Researcher: The target is a CRM domain-containing protein from Nitrosomonadaceae, and the site is a helix and neighbouring loops.

Target sequence: MLEITLAHRLSLRSLAHTINPTVIVSKKGLSENIIKELDQRLRNHELIKIRVLIDDRGTREVLFTEICESLMAAPIQHVGKILIIYRPKPEETKNLAKNKFFKKRELRRTKRSFQS

Starting nanobody binder: EVQLVESGGGLVQPGGSLRLSCAASGGTSDTYNDGWFRQAPGKEREFVAAIIRKRGFTAYADSVKGRFTISADNSKNTAYLQMNSLKPEDTAVYYCAKFRLLIPRDWGQGTLVTVSS

Modeller: The target helix presents V62 and L63 among the acidic E61, E66 and E69, with L30 on a nearby loop. All structures and binding changes here are computed, with no measurement to confirm them.

Researcher: Binder L101 packs against target E32 and I35, and its backbone hydrogen-bonds to E66. What does L101->Q do?

Modeller: Computed binding drops sharply, leaving no reliable pose. Glutamine may be too polar beside target I35.

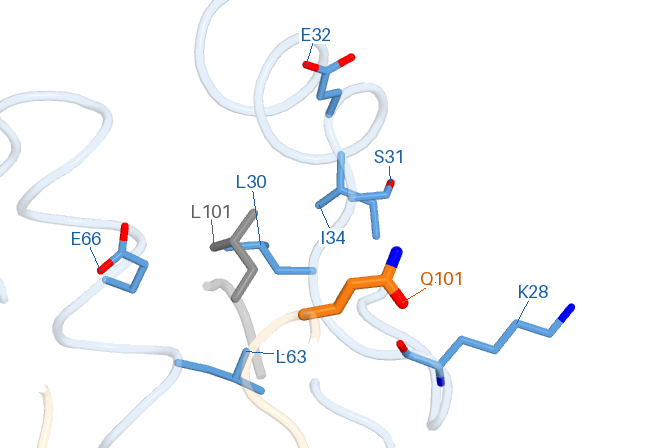
L101->Q near target L30, E32 and E66, with the old side chain gray, the new one orange and target residues blue. Only one of the repeated predictions is pictured each time, with dashes for its possible hydrogen bonds; the discussion ignores those that don't recur across predictions.

Researcher: And I52->T with L102->F? I52 touches target T65, while L102 contacts target L30, T59, V62 and L63 and bonds to E66 through its backbone.

Modeller: The pair is predicted to be very damaging. No dependable pose emerges, and this trial cannot apportion blame.

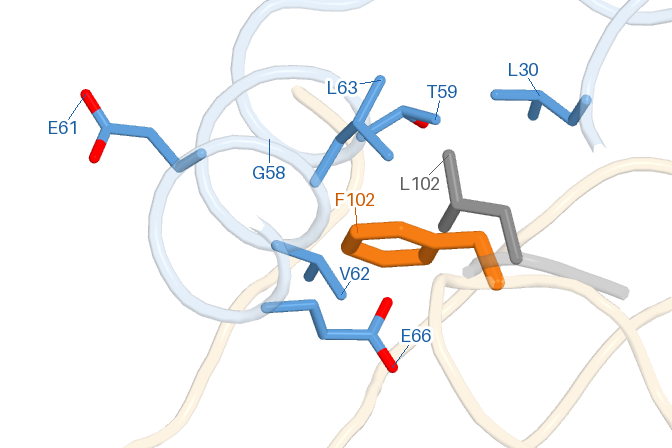
L102->F, overlaid on the earlier pose, near target L30, V62 and L63.

Researcher: Binder R100 salt-bridges target E32 and hydrogen-bonds S70. What about R100->K, with L101->F beside target I35?

Modeller: That is expected to hurt. K100 only grazes target E66. F101 contacts target L30, I35, E66 and S70, adding a backbone bond to L30, but binder L102 loses its bond to target E66. The losses may outweigh the new packing.

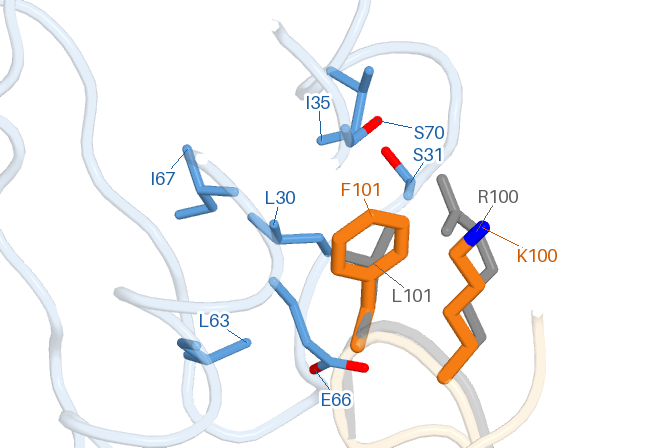
R100->K and L101->F near target L30, I35 and E66.

Researcher: Binder F99 rests on target V62. How does F99->L fare?

Modeller: It is much less likely to bind, by the model, with no credible placement. Leucine may fail to reproduce the flat ring's fit.

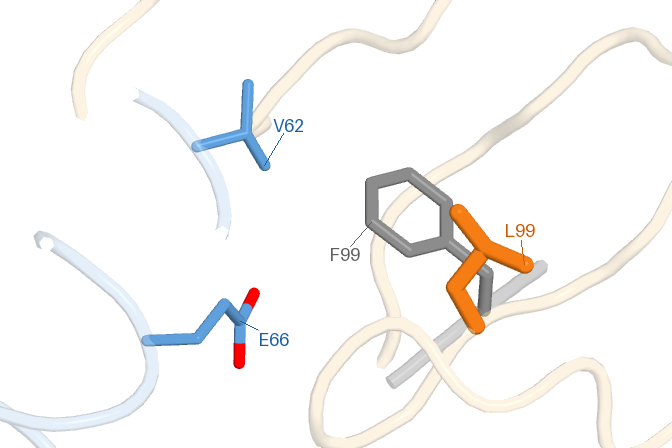
F99->L beside target V62 and E66.

Researcher: Next come I52->K and L101->D, replacing contacts with target T65 and with E32 and I35, respectively.

Modeller: Computed binding falls steeply, and the pose is uncertain. Both put charge where hydrophobic side chains packed, and target E32 and E66 could repel the aspartate.

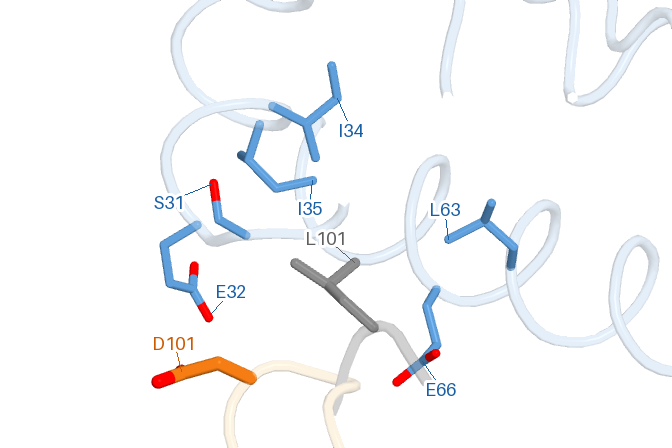
L101->D, overlaid on the earlier pose, near target E32, I35 and E66.

Researcher: Does F99->W, a larger ring against target V62, change things?

Modeller: It is predicted to impair binding severely, with no trustworthy pose. Since leucine also fares badly, phenylalanine's particular size and shape seem to matter.

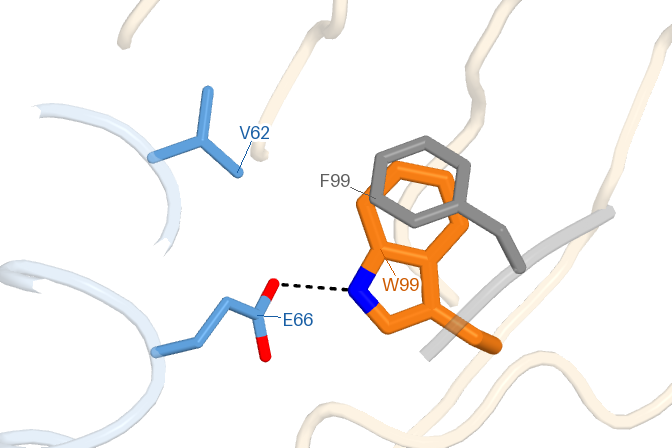
F99->W beside target V62 and E66.

Researcher: What about L102->V, shortening the side chain among target L30, V62 and L63?

Modeller: This mutation is expected to hurt badly. No reliable contacts explain it, though valine's branching next to the backbone might strain the loop.

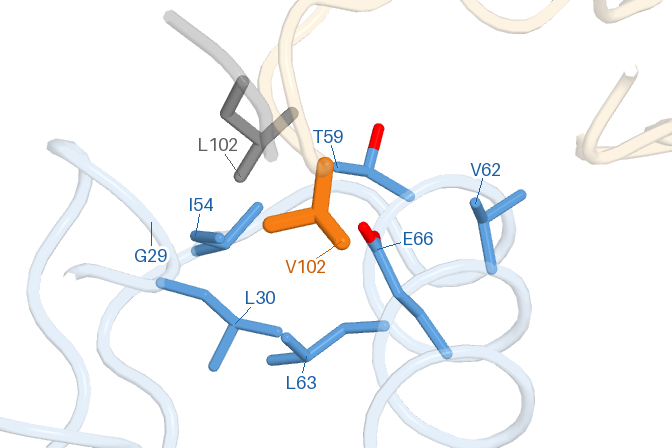
L102->V near target L30, V62 and L63.

Researcher: Suppose I52->L, at target T65, accompanies L102->Y in that same hydrophobic patch?

Modeller: They are predicted to be tolerated, with binding about unchanged, so the start remains the running best. The pose shifts: L52 also reaches target V62, and Y102 keeps much of the packing and hydrogen-bonds target E66, while binder N33 loses its bond there. Gains and losses may cancel.

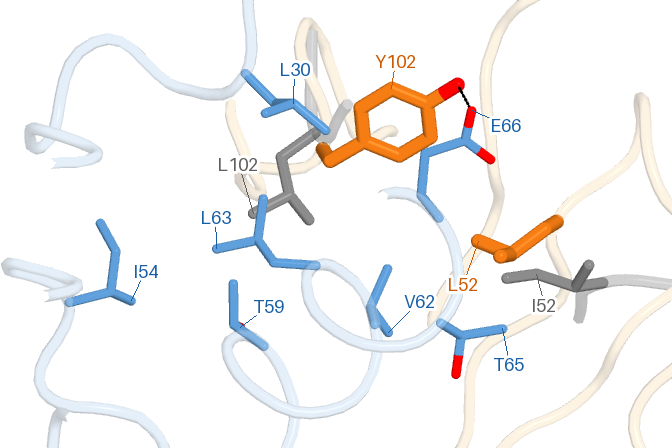
I52->L and L102->Y near target V62, T65 and E66.

Researcher: Binder R55 touches target M1 and salt-bridges E69. What follows from R55->K with R100->Y, replacing the partner of target E32 and S70?

Modeller: Computed binding goes far down. Without a dependable pose, the cause stays unresolved between the mutations.

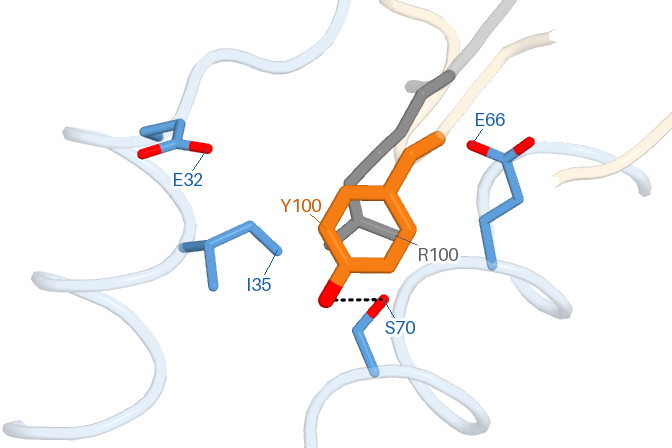
R100->Y near target E32, E66 and S70.

Researcher: Binder F57 lies across target E61, V62 and T65. What does F57->V do?

Modeller: It is predicted to be highly damaging, and no convincing pose remains. Valine is probably too short to cover that stretch of helix.

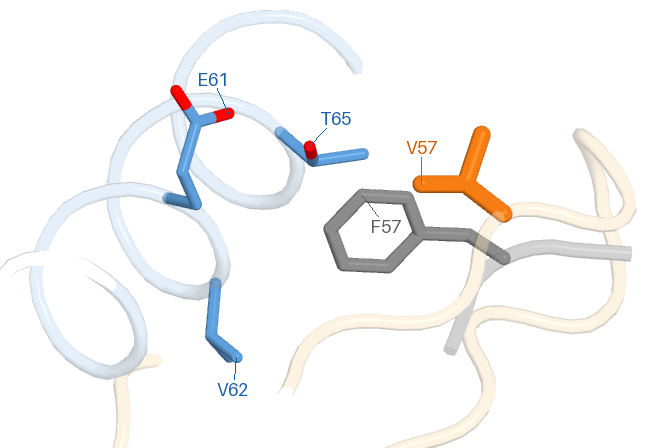
F57->V beside target E61, V62 and T65.

Researcher: And R55->T with R100->W, removing the arginines paired with target E69 and E32?

Modeller: The design is less likely to bind, by the model. T55 scarcely reaches target E69, while W100 lies against target E66 and hydrogen-bonds S70. Binder R105 now pairs with target E32, but perhaps cannot offset the lost salt bridges and binder F57 leaving target V62.

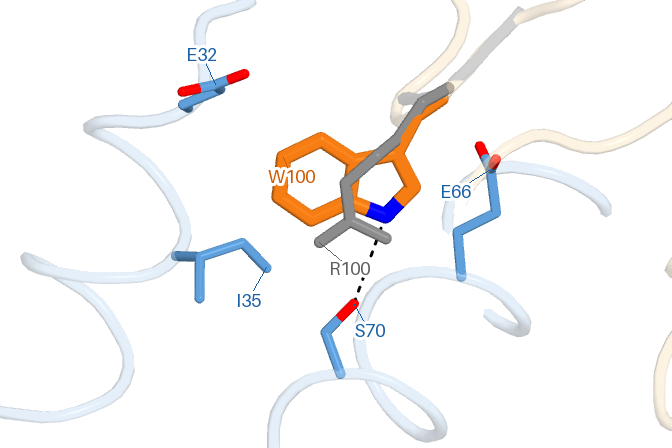
R100->W near target E32, E66 and S70.

Researcher: What about I52->T alone, at the contact with target T65?

Modeller: Computed binding plunges. T52 keeps that contact and hydrogen-bonds target E69, but binder R55 loses its salt bridge there, and binder F47 and F57 leave target T59 and E61, respectively. The new polar contact may disturb the fit along the helix.

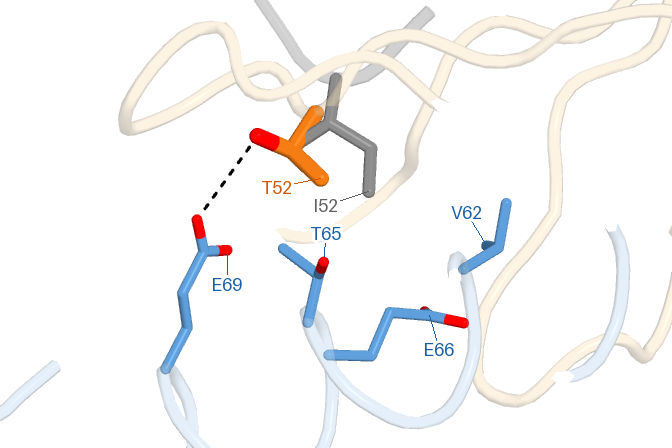
I52->T near target V62, T65 and E69.

Researcher: How about L101->N, where leucine meets target E32 and I35?

Modeller: It is expected to hurt greatly, leaving the placement uncertain. Alongside glutamine and aspartate, this suggests polar side chains suit the position poorly.

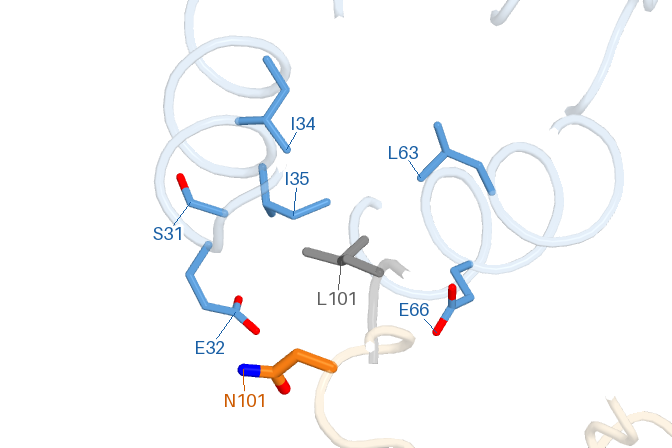
L101->N, overlaid on the earlier pose, near target E32, I35 and E66.

Researcher: L102->G removes the side chain touching target L30, T59, V62 and L63. What happens?

Modeller: Computed binding goes up, making this the running best. G102 keeps the backbone bond to target E66 as the pose shifts. Binder L101 gains a backbone-to-backbone bond with target L30, and binder F99 reaches target T59, although binder F47 and F57 lose some packing. Glycine may permit a loop shape that leucine and valine resist.

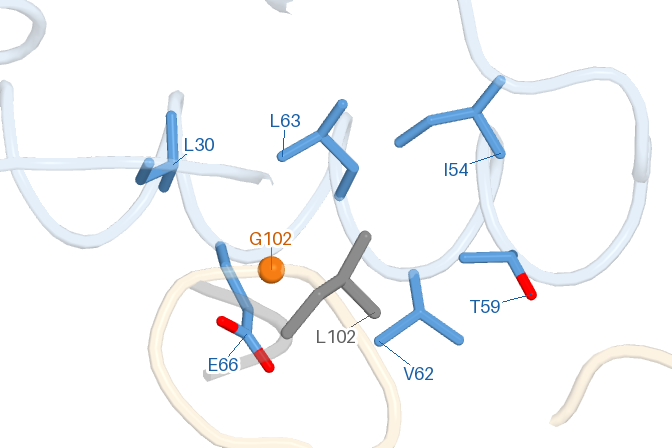
L102->G near target L30, V62 and E66.

Researcher: With G102 kept, what of T31->R and R55->V? T31 has no stable contact, while R55 touches target M1 and now salt-bridges both E3 and E69.

Modeller: Together they are predicted to improve binding, and both join the running best. V55 rests against target E69, and binder F57 gains packing with target E61 and T65. A snugger fit may compensate for the salt bridges, but neither mutation is isolated.

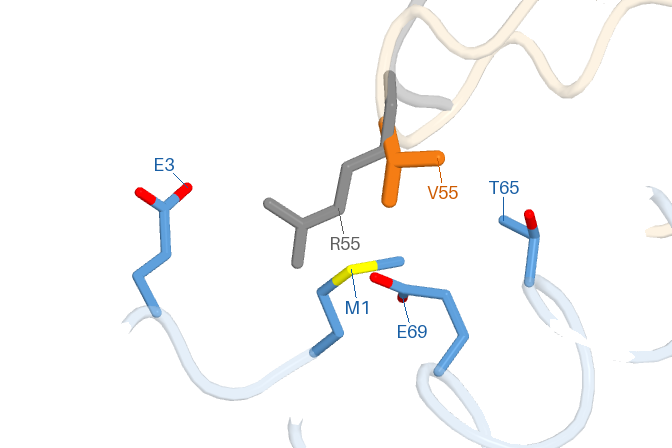
R55->V near target M1, E3 and E69.

Researcher: Next is F57->V with P104->I. F57 spans target E61, V62 and T65, and P104 just brushes target T59.

Modeller: The combination is predicted to impair binding heavily and is not kept. There is no reliable pose, but the earlier F57->V trial suggests losing the ring could suffice.

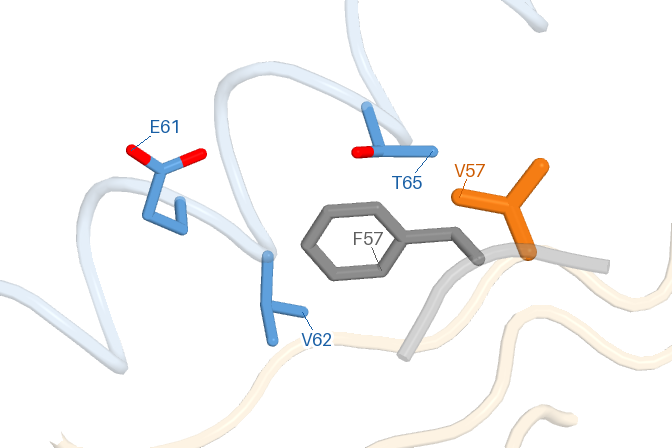
F57->V beside target E61, V62 and T65.

Researcher: And S29->D with R100->F? Binder S29 has no lasting contact, and R100 by now only grazes target E66.

Modeller: They are predicted to be advantageous and are carried forward. Neither new residue touches the target consistently, so contacts do not explain the gain.

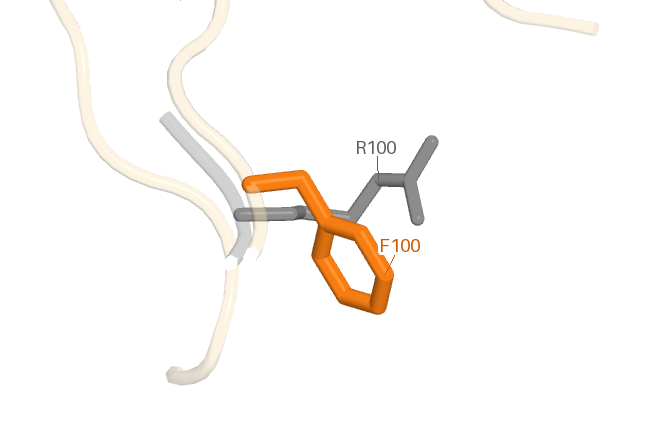
R100->F, with no target residue close enough to draw.

Researcher: Which design is best overall?

Modeller: The one carrying S29->D, T31->R, R55->V, R100->F and L102->G. Its computed binding is far better than the start's, and its interface is predicted with confidence.

Final sequence: EVQLVESGGGLVQPGGSLRLSCAASGGTDDRYNDGWFRQAPGKEREFVAAIIRKVGFTAYADSVKGRFTISADNSKNTAYLQMNSLKPEDTAVYYCAKFFLGIPRDWGQGTLVTVSS

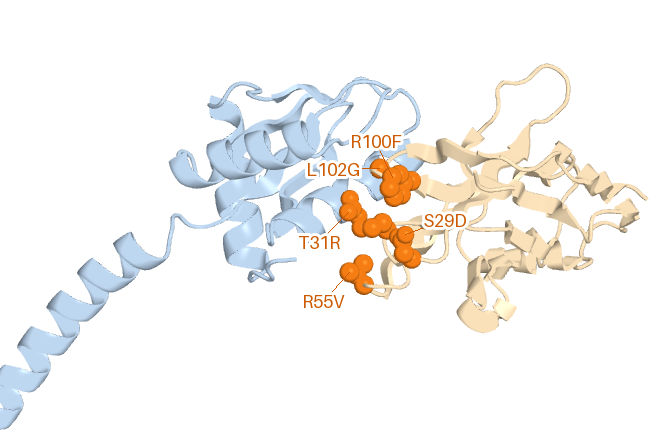
The final complex, with the target pale blue, the binder pale orange and changed side chains as orange spheres.

Researcher: What does this target want from a binder?

Modeller: The predictions favor hydrophobic packing along the helix, despite its acidity. That means phenylalanine at binder 57 against target E61 and T65, and at binder 99 against target T59 and V62. Aliphatic binder I52 covers target V62 and T65, and binder V55 meets target E69.

They also favor close backbone contact in CDR3, with hydrophobic L101 bonding to target L30 and flexible G102 to target E66, which binder N33 also engages. Binder I103 and R105 hold the target loop around K28.

They disfavor polar residues at binder 52 and 101, valine at 57 or 102, and leucine or tryptophan at 99. The starting arginines at 55 and 100 appear dispensable once G102 is present, though their replacements appear only in paired mutations.